# Nanobody edits against UPF0235 protein HRbin27_00914

The target was the bacterial UPF0235 protein HRbin27_00914.

Target sequence: MSLQLTEHRDGSIEFWVHLQPRAARTELAGLRDGALVVRVQSPPVDGAANEALRRFLAELLHVPSRQIAITAGARCRRKRVRVAGVRASDLRQLTASDADD

Starting nanobody, numbered sequentially like the target: QVQLVETGGGLVQAGGSLRLSCVASGGISNTYSNGWFRQAPGKERDFVAGIFVGSGSTYYQDSVKGRFTISRDNAKNTVYLQMNSLKPEDTAVYYCKAVILLPTPTGPAKTVWGRGTLVTVSS

Modelled complex:
Amino acid sequence: MSLQLTEHRDGSIEFWVHLQPRAARTELAGLRDGALVVRVQSPPVDGAANEALRRFLAELLHVPSRQIAITAGARCRRKRVRVAGVRASDLRQLTASDADD
Amino acid sequence: QVQLVETGGGLVQAGGSLRLSCVASGGISNTYSNGWFRQAPGKERDFVAGIFVGSGSTYYQDSVKGRFTISRDNAKNTVYLQMNSLKPEDTAVYYCKAVILLPTPTGPAKTVWGRGTLVTVSS
């Protein structure tokens, strides 16, 4: 199963993220049901978890955090994320060992 | 273990140029991306430039676009940051970063940081 992406006409890309809370650090934890799994320290309902996720993805994807938005699920474990300035192929490579094997 | 070593920092006058190098050594495997970050005294570490190894796509902080160029020599496992038209505001410790994909069915990406190299731009 590969990461499911929605590609918009303006070049931005949306995908689902499943947060796993109460982790020792924020880290990528793989792929589940077409969604990216990310561990975070803070509870998912907290704005701190949203900001931690945005910073983590910005660092991971080499884009400024202003190019990353949480467009749905701001208080939920399942969050919808929209990223500008990253190609779909680069996003899919985060989980390529699971998808391409 | 993968280790990153930055070189090329130093003192330079405003308007000058420097080229930073970051050599990766150790169990070098599936590198996903490389990046350069910088930390000025009393400030948080900021993104400067990034490169995706597979596609070669590059990304830059707005304040360095047109002045800095990131590149990678895949054969040497070396990442470069060419810094032109340097300004005093560019003074910082510059850190090299690598994101490495681990070989597991749902393996995490591992982030590795270098120790940093100091760049001082005098007016």

Every structure and binding effect reported here came from computational prediction, not measurement.

## The CDR loops and the surface around target H62

Trial 1 made Y59R/T104G/T106D in the starting design, the first incumbent. Y59 lay against target H62, G85 and V86 and hydrogen-bonded to the G85 backbone. The T104 backbone bonded to target S97, and T106 grazed target A29, G30 and L31. Prediction placed the variant below the incumbent. It had no reliable pose, but losing the ring beside target H62 may have contributed.

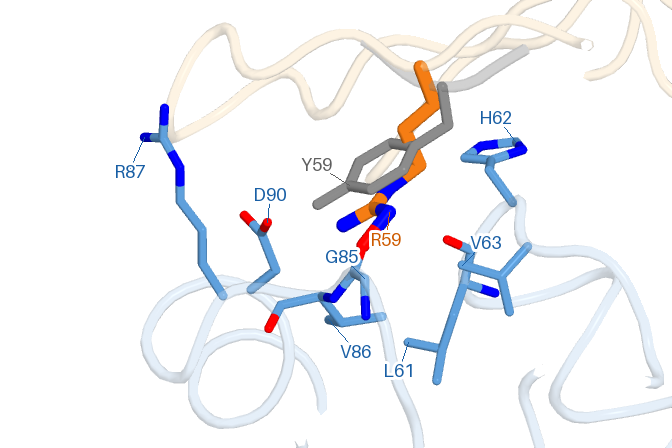
Y59R near target H62, G85 and V86, with the old side chain gray, the new one orange and target residues blue. Throughout, dashed lines are the polar contacts of just the one model drawn; the text follows the consensus of the predictions, so the two can differ.

Trial 2 made F52R/L101W. F52 rested on target L61, H62 and D90, while L101 brushed target Q93 and L94. With these edits, binding was predicted to be poorer. The pose was uncertain; a charge beside target L61 or the bulk of tryptophan could have been responsible.

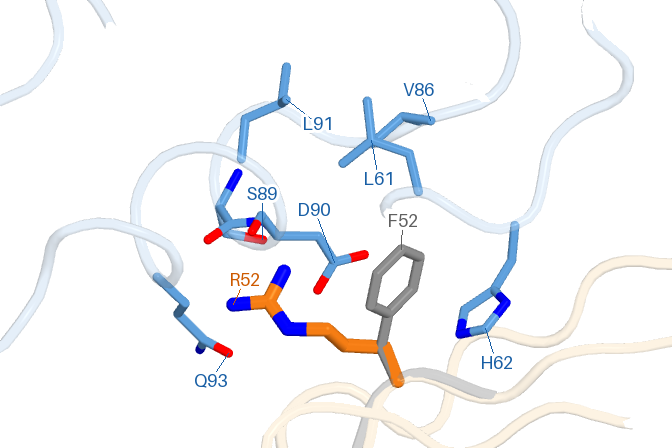
F52R, laid onto the incumbent's pose, near target L61, H62 and D90.

Trial 3 made S57L/P108D. S57 hydrogen-bonded to target R87, and P108 lightly touched target L28. The modelled variant bound worse and could not be placed with confidence. Leucine has no hydroxyl to offer the arginine, and aspartate probably suited the nonpolar L28 poorly.

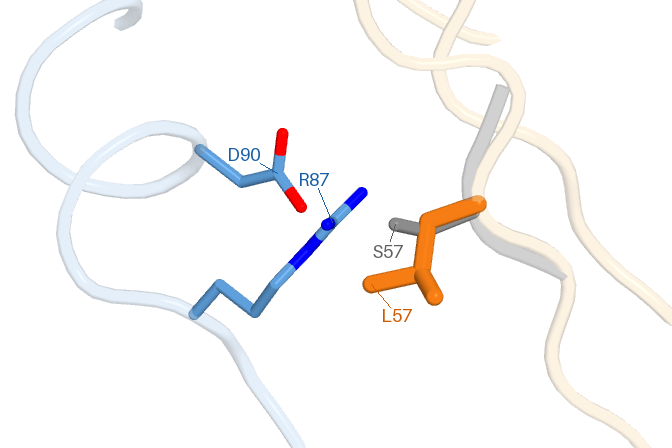
S57L, laid onto the incumbent's pose, near target R87 and D90.

Trial 4 made Y32D/S33I/Y59R. Y32 lay against target D90, Q93 and L94 and bonded to the D90 backbone. S33 hydrogen-bonded to target H62, which Y59 also contacted. The variant was expected to fall short of the incumbent. No dependable pose emerged, plausibly because aromatic contacts were removed and an acid was introduced near target D90.

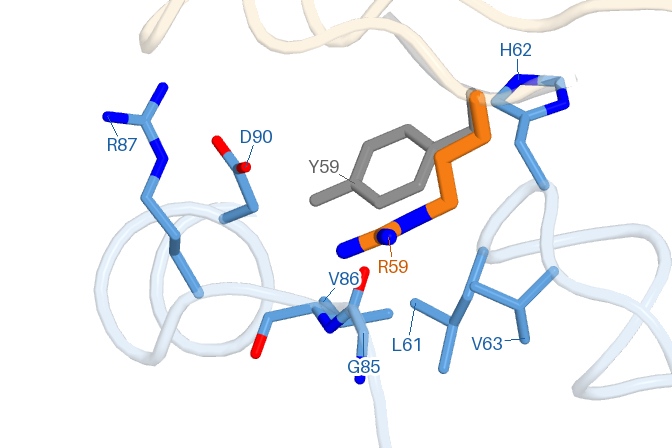
Y59R, laid onto the incumbent's pose, near target H62, G85 and V86.

## CDR3 and the strand at target L28

Trial 5 made L102I/P103R/P108F. L102 and P103 had no consistent target contact, and P108 only skimmed target L28. The prediction was for more avid binding, and the variant became the incumbent. F108 settled against target L28 and A29, R103 grazed target S97, and I102 remained out of contact. The bond from S57 to target R87 and the packing of Y59 on target G85 were lost. The larger nonpolar surface of F108 was a plausible source of the gain, although the edit was not tested alone.

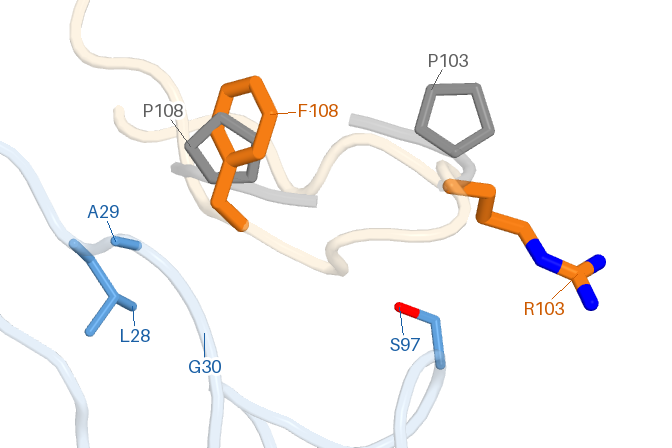
P108F and P103R near target L28, A29 and S97.

## CDR2, CDR3 and the helix at target D90

Trial 6 made G50Y/I51N/F52N. G50 brushed target H62, the I51 backbone bonded to that histidine, and F52 lay against target L61 and D90. Prediction placed the variant far below the incumbent, with no reliable pose. Tyrosine may have crowded target H62, while asparagine at 52 offered little to cover target L61.

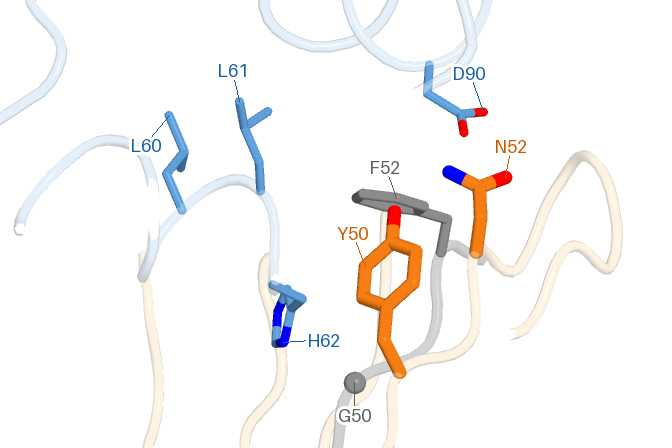
F52N and G50Y near target L60, L61, H62 and D90.

Trial 7 made L101N/R103S. L101 lightly touched target Q93 and L94, and R103 grazed target S97. Binding was predicted to be poorer. Neither new residue kept a consistent contact, suggesting that even these marginal contacts had some value.

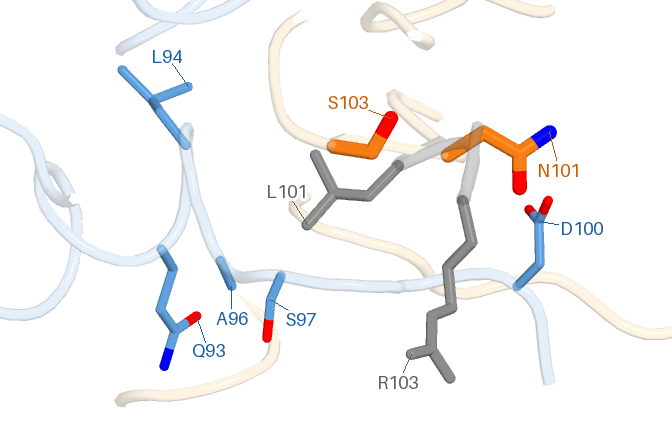
L101N and R103S near target Q93, L94 and S97.

Trial 8 made F52H/S55N. F52 rested on target L61 and D90, and S55 hydrogen-bonded to that aspartate. The modelled variant bound far worse, and its pose was uncertain. Histidine may have been too polar for target L61, or asparagine too long to reproduce the serine's bond.

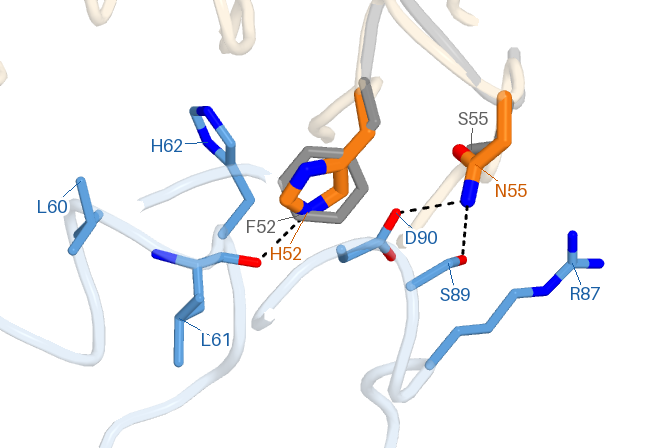
F52H and S55N near target L61, R87 and D90.

Trial 9 made G54A/V99T. G54 skimmed target Q93, and V99 sat against target L60. The variant was expected to surpass the incumbent and replaced it. A54 nestled against target Q93, T99 only grazed target L60, and S57 regained its bond to target R87. The added methyl at 54 may have filled a small gap, though its effect could not be separated from that of V99T.

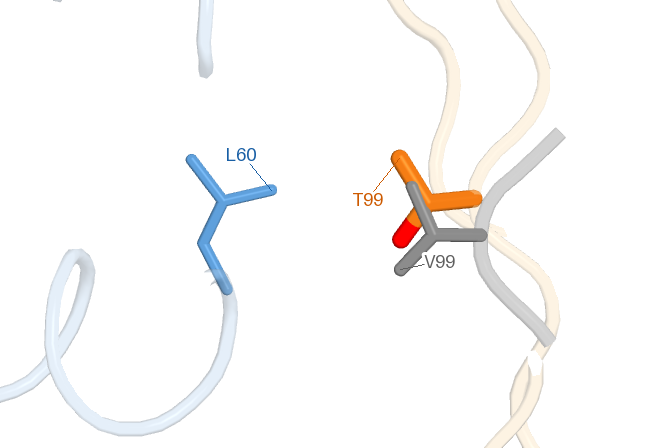
V99T beside target L60.

## CDR1 and CDR3 near target L94

Trial 10 made Y32V/R103Y. Y32 lay against target D90, Q93 and L94 and bonded to the D90 backbone, while R103 now rested on target A99. The prediction was for less avid binding. V32 reached only target Q93, Y103 grazed target D98 and A99, and F52 lost target L61. New hydrogen bonds from S57, Y59 and K97, to target D90, the R87 backbone and H62 respectively, apparently did not compensate for the lost packing.

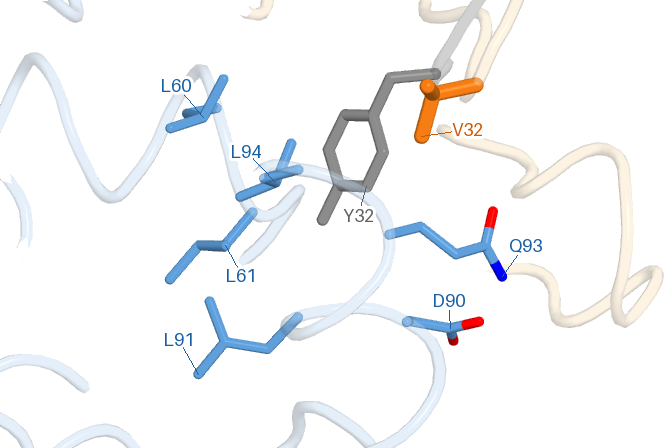
Y32V near target D90, Q93 and L94.

Trial 11 made S33D/R103E. S33 brushed target L60 and H62, and R103 lay against target A99. Prediction placed the variant far below the incumbent. No trustworthy pose was found, but the new acids may have been repelled by target E59 and D98, respectively.

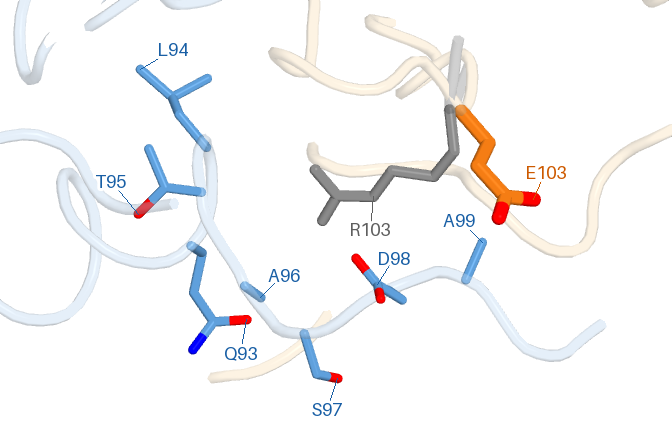
R103E, laid onto the incumbent's pose, near target S97, D98 and A99.

## Positions bordering target H62 and L28

Trial 12 made N34L/I51L, both at residues that only skimmed target H62. Binding was predicted to be poorer. Both leucines kept that slight contact, S33 gained a bond to target H62, and R103 lost target A99. These contacts did not clearly explain the decline.

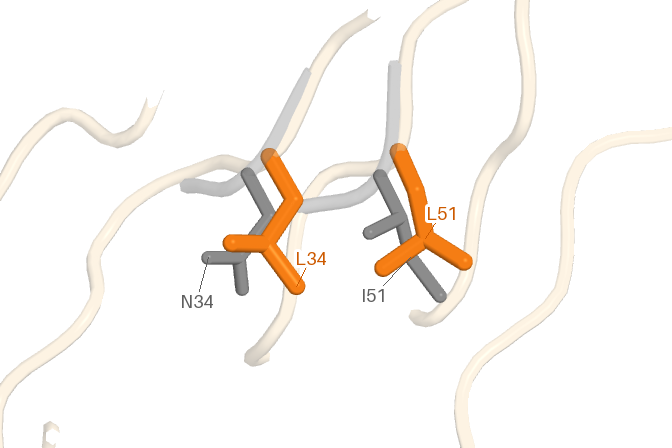
N34L and I51L, with no target residue close enough to be drawn.

Trial 13 made Y59W/L101E. In the incumbent, Y59 rested on target H62 and hydrogen-bonded to target D90, while L101 sat against target L94. The modelled variant bound far worse and lacked a dependable pose. Tryptophan removed the tyrosine hydroxyl, and glutamate probably matched the nonpolar L94 poorly.

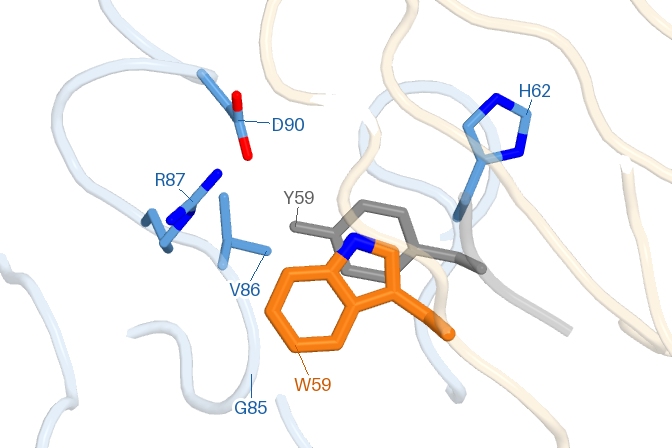
Y59W near target H62, R87 and D90.

Trial 14 made G50D/F108Y. G50 grazed target H62, and F108 lay against target A29. The variant was expected to fall far short of the incumbent, and its pose was unresolved. Position 50 may have lacked room for a side chain, although the added hydroxyl at 108 could also have mattered.

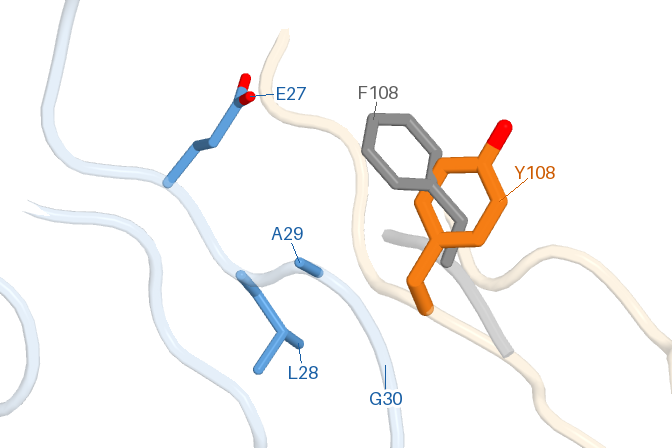
F108Y, laid onto the incumbent's pose, near target E27, L28 and A29.

Trial 15 made G50E/Y59R/T99I. G50 brushed target H62, Y59 contacted target H62 and D90, and T99 lightly touched target L60. The prediction was for far less avid binding, with no reliable pose. The result again fitted crowding at 50 or a need for tyrosine at 59, without distinguishing them.

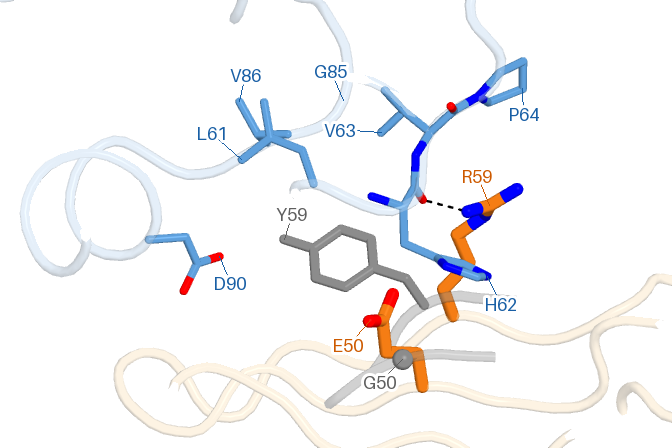
Y59R and G50E near target L61, H62 and D90.

Trial 16 made I51S/A109F. I51 skimmed target H62, and A109 sat against target L28. Prediction placed the variant far below the incumbent. S51 still grazed target H62, and F109 reached both target L28 and L94, but Y32 lost its packing on target D90 and R103 lost target A99. The ring may have displaced neighbouring contacts, or serine may have weakened the support beneath CDR2.

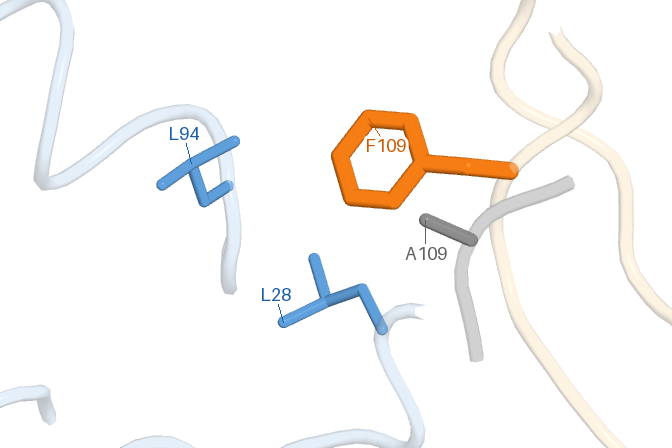
A109F near target L28 and L94.

## CDR1 between the target helices

Trial 17 made Y32W/S33F. Y32 lay against target D90, Q93 and L94 and bonded to the D90 backbone, while S33 brushed target L60 and H62. Binding was predicted to be far poorer. The variant could not be placed with confidence; adjacent large rings may have been too bulky for this site.

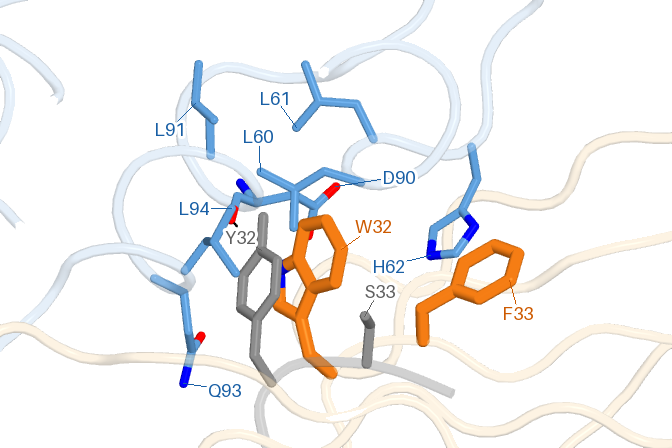
Y32W and S33F near target L60, H62, D90 and L94.

Trial 18 made Y32F/S33K, replacing the same tyrosine against target D90, Q93 and L94 and the same serine near target L60 and H62. The modelled variant bound better and became the incumbent. F32 gave up the hydrogen bond but kept the packing and added target L60. K33 bonded to the backbone of target E59 and L60, probably because its amine suited carbonyls exposed at the helix end.

The pose also shifted. The T31 backbone bonded to target Q93, A54 reached target S89, and S55 met target R87. F37 and K97 lost their respective packing and backbone bond with target E59, and R103 lost target A99. The gain could not be assigned to either edit alone.

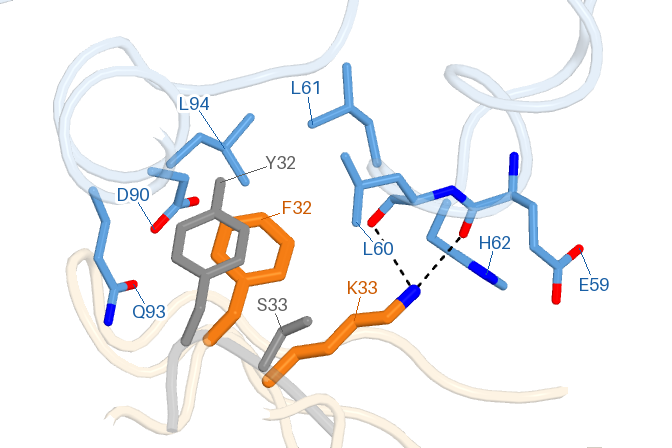
Y32F and S33K near target E59, L60, D90, Q93 and L94.

## The whole interface

The best design was that of trial 18, carrying Y32F/S33K/G54A/V99T/L102I/P103R/P108F. It was predicted to bind far better than the start, with moderate confidence in its interface.

Final sequence: QVQLVETGGGLVQAGGSLRLSCVASGGISNTFKNGWFRQAPGKERDFVAGIFVASGSTYYQDSVKGRFTISRDNAKNTVYLQMNSLKPEDTAVYYCKATILIRTPTGFAKTVWGRGTLVTVSS

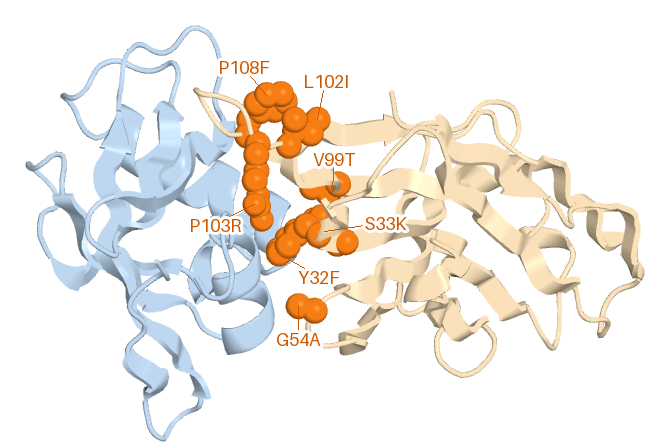
The final complex, with the target pale blue, the binder pale orange and side chains that differ from the start as orange spheres.

Because every trial combined edits, preferences at single positions remained inferences. The predictions favored nonpolar cover for the target's leucines: F32 over L60 and L94, F52 over L61, L101 against L94, and F108 against L28, with which it also shared a backbone hydrogen bond. Binder F47 and Y59 supplied rings against target H62.

Around this core, the predictions favored a long, positively charged side chain at binder 33 for the backbone of target E59 and L60, and a small one at 54 against target S89 and Q93. Serines at 55 and 57 bonded to target D90 and R87, respectively, and the backbones of binder T31 and T106 bonded to target Q93 and R39.

The predictions disfavored variants that replaced G50, F52, Y59 or L101, put aspartate, valine or tryptophan at 32, or placed a bulky nonpolar residue at 33 or 109. Every variant that introduced an acidic residue into the binder was also predicted to bind worse.